# Side-chain edits in a minibinder designed against salmon VPS8

The target was vacuolar protein sorting-associated protein 8 homolog isoform X1 from Salmo salar, possibly represented by a single domain.

Target sequence: MMDSVENCLIHLDITSLDIQQVVQMCWDNQLYDAMIYVFNRGMNDYINPMEKLFQVIGPPLREGKALTDEQVVMGNKLLVYISCSLAGRAYPLGDIPEDLVSQVKNQVLVCIRDRFLE

Starting binder sequence: SESFYTEALKALIKFLSIILKATGGDPEVEKIIEALLAVIADETDDEEVQELIAEVRDLIKAAQ

In silico complex, binder last:
């Protein structure tokens, strides 16, 4: 079969590519709830999905522009996401592990401060 | 640590004010922001935080 080095590389490559491919497929097809679900449940990553939502609405907000209807929808998702995080819940469903709740709250709030207001 | 968290909550409230203005009074945005403000109000008694919450609530009323 494969030696142990090839098995390690194949495991890393397949796992990373599968997750990245799923995320990219969701993003390209406007399946934003599914994308966030994969980040939260599949990877315990609560910040990267926020950053992707910020890519959509951040520029017009920094320029003082009104949001388009599609951008309002994305803004709503970001606000609900923040609300879930403060309540200890994953998005769109599920709970953040109890031992991570405080850490995730802080990470979400720091992301807003550093990414948008700084 | 509590001071740091309080300052982060102030940052969130300022962000809510910005997105509220940018969405032009969308009722769903207003409802979500009101729910967030209620959560923040329960997190601390900090006077500046409560003043910022009141300011955003006034913005929501003015958009009626």

All structures and outcomes described here were predicted by computation, and none was measured in an experiment.

## 1. K14R

The first edit replaced K14, a binder residue on helix 1 that only grazed target L117, with arginine. In predicted binding, the advantage went to the variant over its parent, the starting design. R14 kept the positive charge and the same marginal contact, so the contacts did not explain the gain. The variant became the new parent.

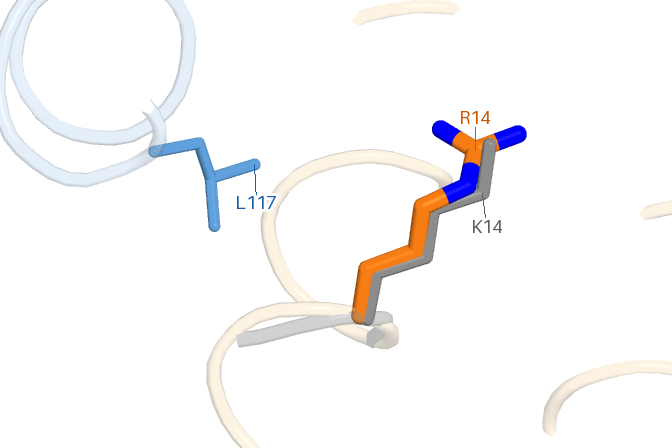
K14R beside target L117, with the old side chain in gray, the new one in orange and the target in blue. Here and below, any dashes link polar atoms that lie close in one sampled model; the text counts only contacts that most of the models share.

## 2. V29S

Binder V29, on helix 2, lay in faint contact with target V72, N76 and L79 and was changed to serine. With V29S present, the binder's predicted hold on the target tightened greatly. S29 formed a hydrogen bond to target N76, and D26 in the binder's loop gained one to the same residue. A small hydroxyl side chain probably suited this polar amide better than valine, whose side chain cannot form hydrogen bonds. V29S was carried forward with K14R.

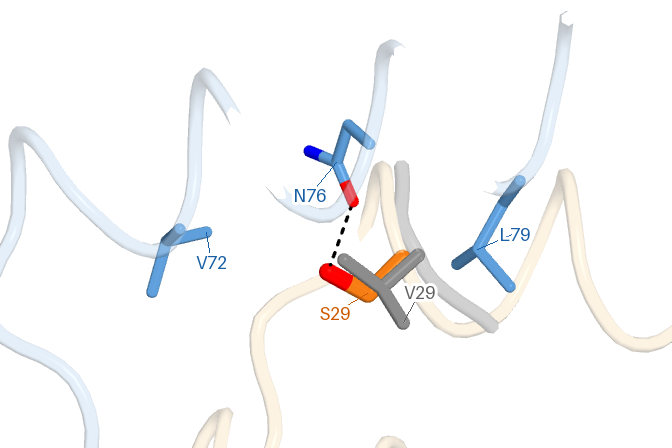
V29S with target V72, N76 and L79.

## 3. I19F

Phenylalanine replaced binder I19, which rested against target L61 and L79 from helix 1. With I19F, the modelled association seemed to hold at about the parent's level. The ring retained target L79 and reached I57, L67 and G75, while contacts shifted around binder L12 and F15, and binder A11 lost target R113. The gains and losses may have cancelled. The parent was retained.

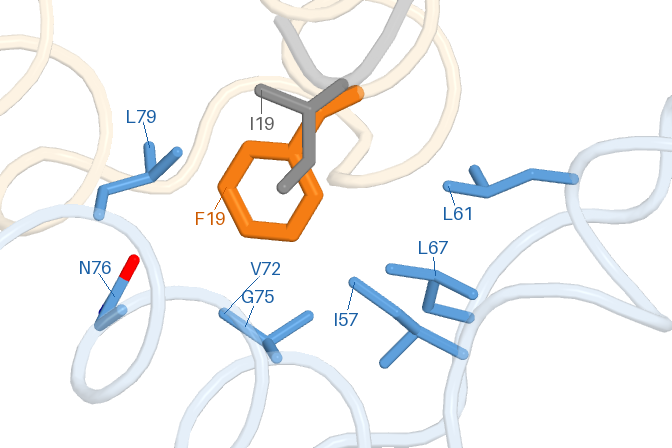
I19F among target residues including I57, L61, L67, G75 and L79.

## 4. A22K

Binder A22, near the end of helix 1, sat against target L67 and shared a backbone hydrogen bond with it. Next to the parent, the A22K variant was predicted to bind worse. The backbone bond survived, but lysine exchanged the packing against L67 for target L61, G64, K65 and A66, adding a hydrogen bond to the G64 backbone. These contacts apparently did not repay the loss of alanine's close fit, and the edit was dropped.

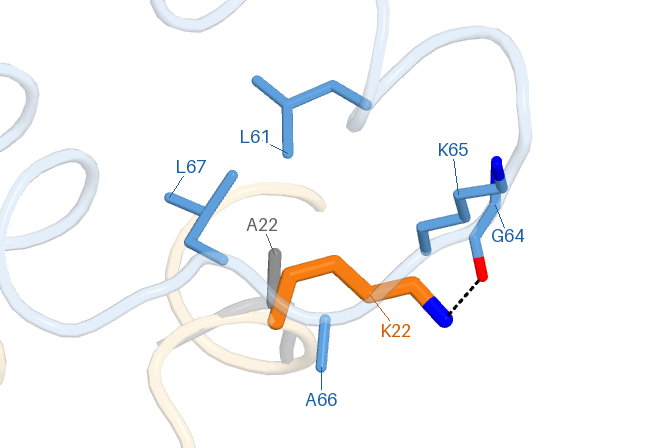
A22K with target L61, G64, K65, A66 and L67.

## 5. A22Y

The same binder alanine, seated against target L67, was next changed to tyrosine. Taken alone, A22Y gave a variant expected to bind less tightly than the parent. Like lysine, tyrosine kept the backbone bond and lay along target L61, G64, K65 and A66 at the expense of packing with L67. The shared pattern suggested that size mattered more than charge. Alanine stayed.

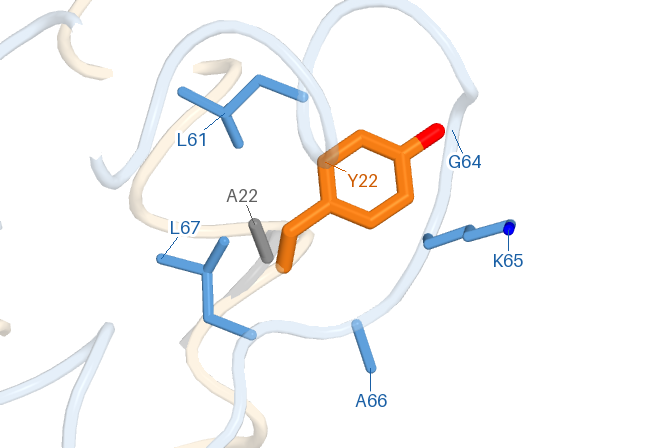
A22Y beside target L61 and the G64 to L67 segment.

## 6. A22Q

Glutamine, neutral and flexible, then replaced binder A22 opposite target L67. Between A22Q and the parent, the computed binding advantage lay with the parent. Q22 touched target L61 and G64 and preserved the backbone bond, but it too ceased to pack with L67. Three chemically different side chains had lost the same contact, implying that a methyl group fitted this spot better than a longer chain. The edit was discarded.

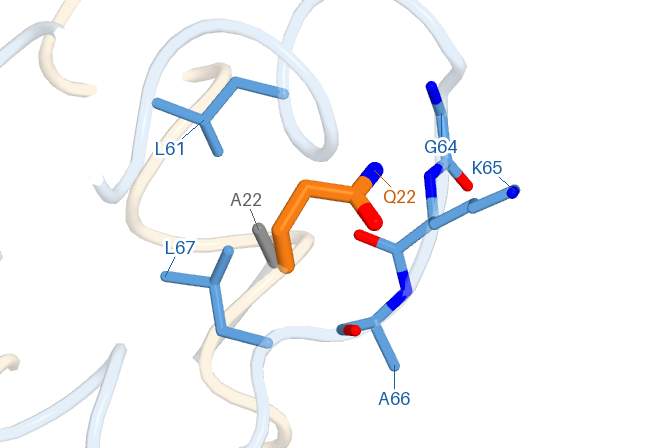
A22Q near target residues including L61, G64 and L67.

## 7. F15I+L36W

This variant altered both binder helices. F15 on helix 1 nestled among target F54, L78, I82, I112 and F116, while L36 on helix 2 met target L79, I82 and S83. With F15I+L36W in place, the predicted hold loosened sharply. The binder could not be placed reliably on the target, so no new contacts could be assigned. Isoleucine may have underfilled the hydrophobic pocket, or tryptophan may have crowded the adjacent surface. Neither edit was kept.

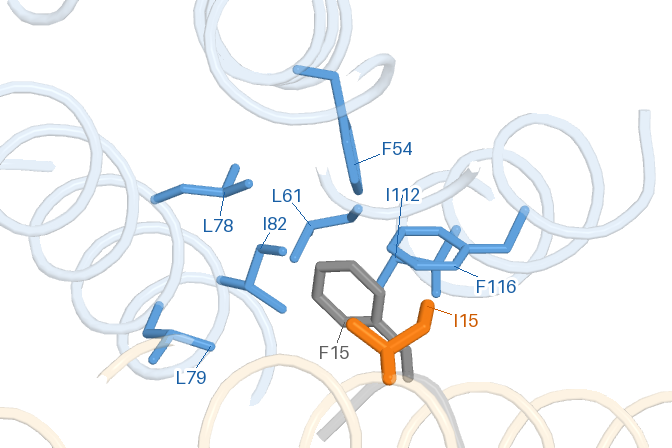
F15I with target residues including F54, L78, I82, I112 and F116.

## 8. Y5F+I19K

Two edits were combined on binder helix 1, where Y5 contacted target L109 and I19 contacted target L61 and L79. Compared with the parent, Y5F+I19K was predicted to bind far worse. F5 still met L109, and K19 lay against target G75 and L79 while hydrogen bonding to N76. Binder D26 lost its own bond to N76, and binder A22 its packing with target L67. A charge in this largely nonpolar region was a plausible cause, although I19K was not tested alone. The parent was unchanged.

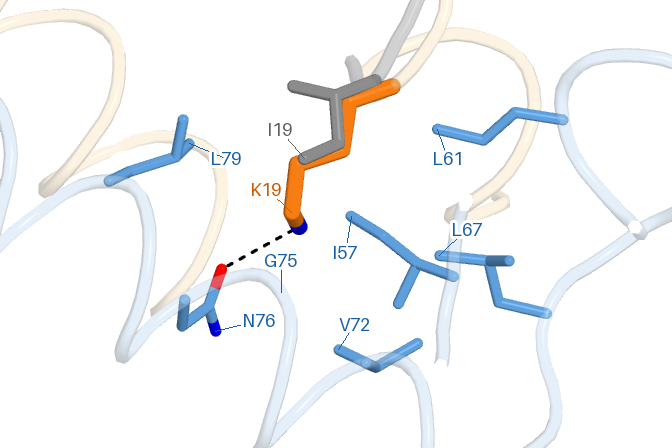
I19K among target residues including L61, G75, N76 and L79.

## 9. L9R+F15Y

Binder L9, which only brushed target L109, became arginine, and binder F15, in the pocket around target F54 and I82, became tyrosine. With L9R+F15Y, the modelled association seemed to deteriorate severely. R9 came close to target K105, another positive charge, while Y15 lost target I82 and gained L61 and L117. Binder Y5 also acquired a hydrogen bond to target N106. Charge repulsion, a hydroxyl in a nonpolar pocket or both could have accounted for the decline. The pair was set aside.

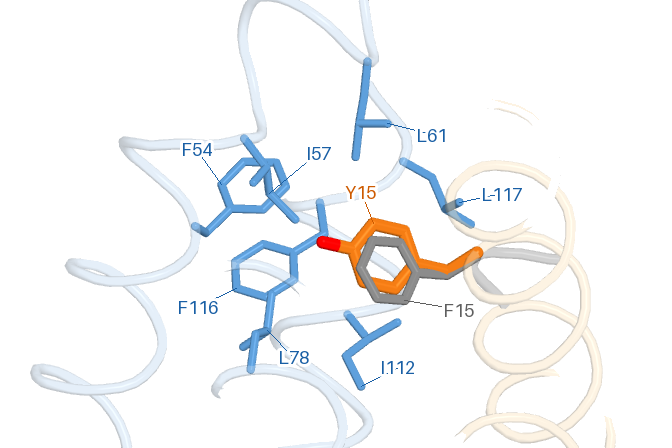
F15Y with target residues including F54, L61, L78, I112 and F116.

## 10. F4E+E43K

Binder F4 on helix 1 leaned on target V110 and R113, and binder E43 on helix 2 formed a salt bridge with target K105. Taken as a whole, the F4E+E43K variant was expected to bind more tightly than the parent. Yet E4 made no lasting target contact, and K43 faced the like charge of K105. Binder L12 and L36 also lost target I82, and binder V39 lost target L86. These changes did not explain the improvement, nor could either edit be credited separately. Both joined K14R and V29S in the new parent.

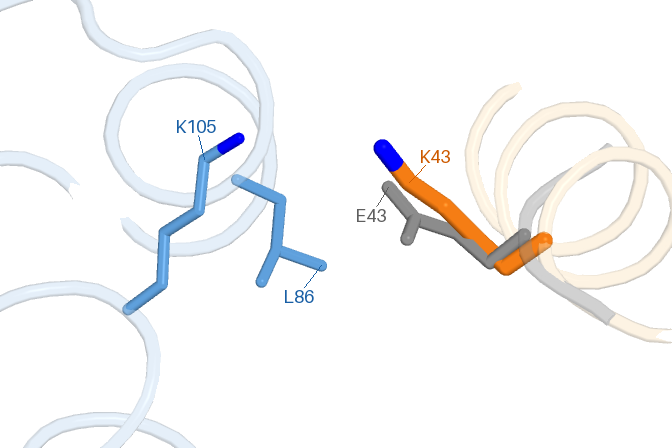
E43K beside target L86 and K105.

## 11. S29N

Asparagine replaced binder S29, a hydrogen-bond partner of target N76. In predicted binding, the parent held a large advantage over S29N. N29 still bonded to N76, although binder F15 lost its contact with target I82. A hydrogen bond alone was evidently insufficient, and the bulkier amide may have required a spacing that suited the rest of the interface poorly. Serine was retained.

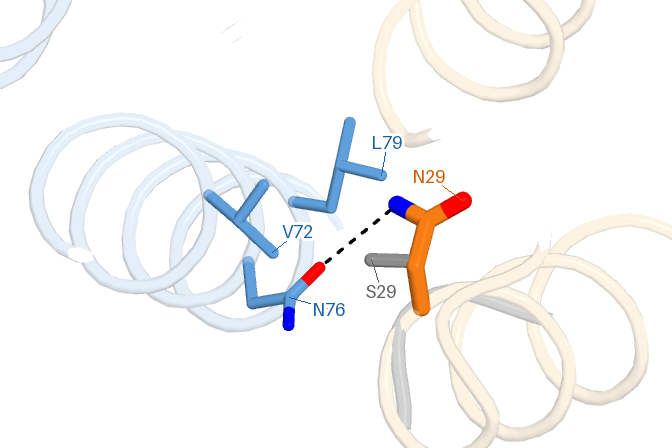
S29N with target V72, N76 and L79.

## 12. I32L

Binder I32, which lay across target N76, L79 and V80 from helix 2, was exchanged for its isomer leucine. With I32L present, the predicted hold stayed about the same. Leucine reached the same target residues, suggesting that nonpolar bulk mattered more here than the position of the branch. The edit was not adopted.

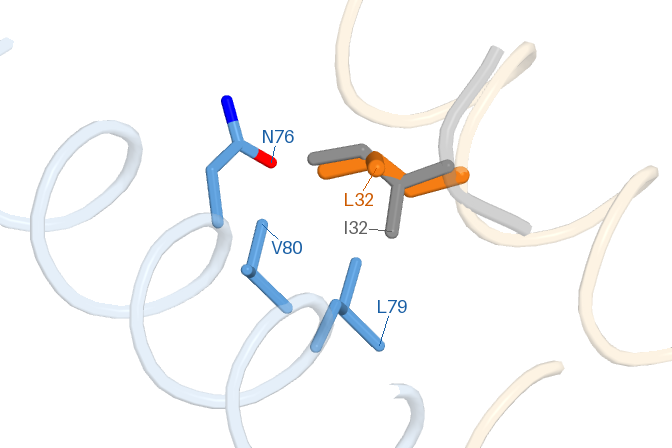
I32L against target N76, L79 and V80.

## 13. I18K

Lysine replaced binder I18, a helix 1 residue touching target L61. With I18K, the computed association seemed essentially unchanged. K18 maintained that contact, and binder R14 settled against target L117. The hydrocarbon stem of lysine could probably stand in for isoleucine while its charged tip stayed in solvent. The parent kept I18.

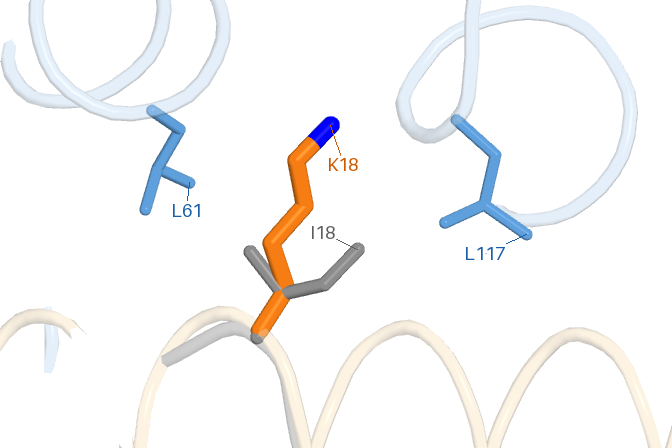
I18K with target L61 and L117.

## 14. A11F

Binder A11 on helix 1, in contact with target R113, was enlarged to phenylalanine. Next to the parent, A11F was predicted to bind much worse. The ring touched target R113 and L117, while binder F15 lost L117. Binder L12 and I18 gained target I82 and F116, respectively. Despite these additions, the ring may have been too large for a place where the helix ran close to the target, disturbing the seating of F15 one turn away. The edit was dropped.

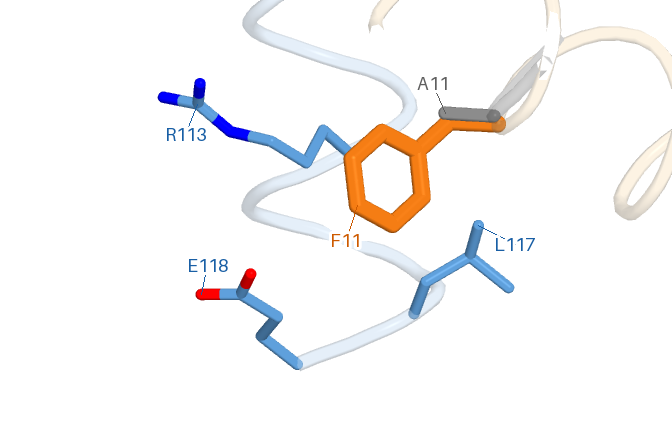
A11F beside target R113, L117 and E118.

## 15. Y5F

This edit removed the hydroxyl from binder Y5, whose side chain rested on target L109. On its own, Y5F gave a variant expected to bind about as tightly as the parent. The L109 contact persisted, so the hydroxyl appeared dispensable. Although the parent had since changed, this pointed to I19K as the likelier liability in Y5F+I19K. Tyrosine remained in place.

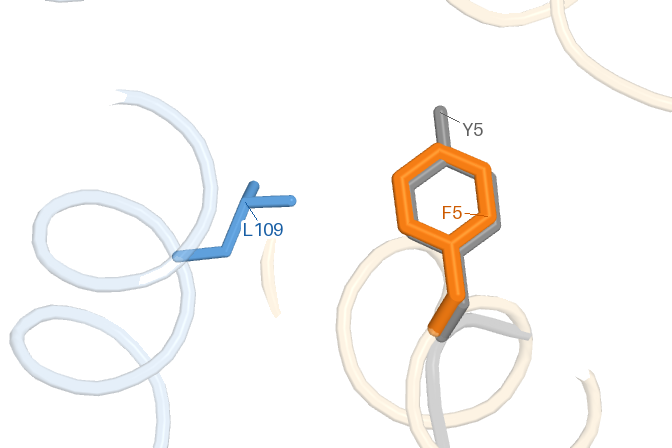
Y5F against target L109.

## 16. S29T

Binder S29, hydrogen bonded to target N76, was changed to threonine. In modelled binding, S29T and the parent were roughly tied. T29 preserved the bond to N76. Because threonine resembles the original valine in shape but carries a hydroxyl, the result suggested that V29S had helped by supplying a short hydrogen-bonding group more than by removing bulk. The parent kept serine.

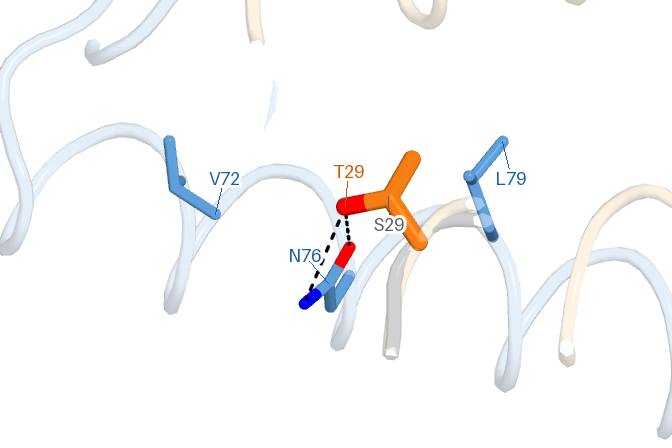
S29T with target V72, N76 and L79.

## 17. F15Y

Binder F15, now surrounded by target F54, L78, I82, I112, F116 and L117, became tyrosine with no accompanying edit. Once F15Y was present, the predicted hold loosened greatly. Y15 again lost target I82 and gained L61, while binder L12 picked up I82. The hydroxyl was probably costly to bury among nonpolar side chains and may have displaced the ring. This edit could therefore have sufficed for the decline of L9R+F15Y, leaving the effect of L9R unresolved. It was not carried forward.

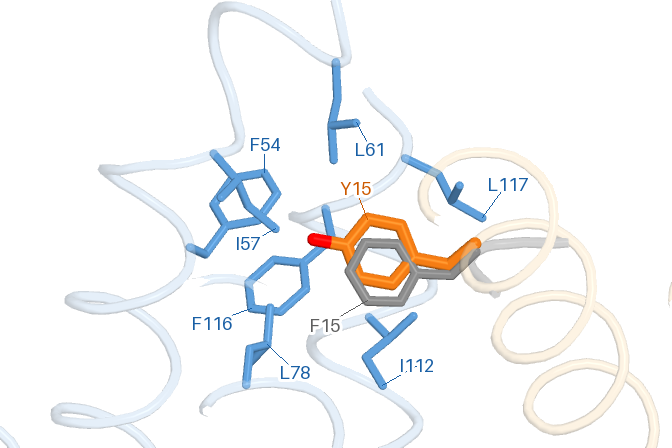
F15Y among target residues including F54, L61, L78, F116 and L117.

## 18. A22Y+L36I

Tyrosine replaced binder A22, next to target L67, and isoleucine replaced binder L36, which touched target L79 and S83. With A22Y+L36I, the modelled association seemed to deteriorate. I36 kept both contacts, whereas Y22 retained the backbone bond but again traded packing with target L67 for L61, G64, K65 and A66. Since A22Y alone had caused a similar decline, it was the likelier cause. Neither edit was kept.

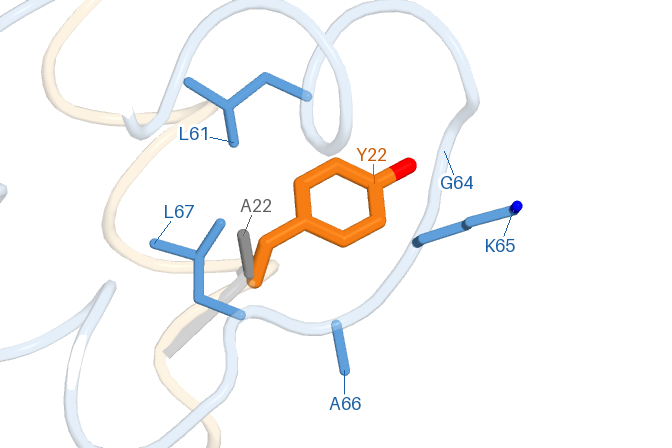
A22Y with target L61, G64, K65, A66 and L67.

## The final design and what the target favored

The best design overall was the variant from section 10, carrying F4E+K14R+V29S+E43K. It was predicted to bind far better than the starting design, and its interface was modelled with confidence.

Final binder sequence: SESEYTEALKALIRFLSIILKATGGDPESEKIIEALLAVIADKTDDEEVQELIAEVRDLIKAAQ

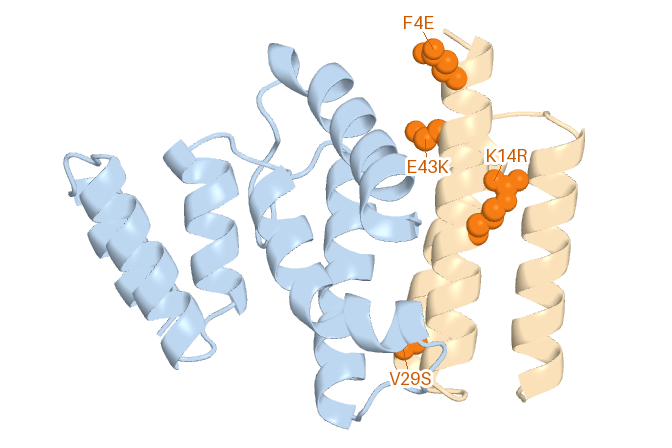
The final complex, with the target in pale blue, the binder in pale orange and side chains that differ from the start as orange spheres.

The predictions favored a mostly hydrophobic two-helix face with a precise polar contact. Binder position 15 did best with phenylalanine, set among target F54, L78, I82, I112, F116 and L117. Position 29 called for serine or threonine to hydrogen bond with target N76, supported by binder D26. Alanine was preferred at binder positions 11 and 22, opposite target R113 and L67. Nonpolar side chains at binder positions 19, 32, 33 and 36 covered target L79.

The binder tolerated Y5F, I18K, I19F and I32L without predicted gain, while K14R and the F4E+E43K pair were favored for reasons the contacts did not reveal. The predictions argued against a hydroxyl on the ring at binder position 15, larger side chains at 11 or 22, valine or asparagine at 29, and probably lysine at 19.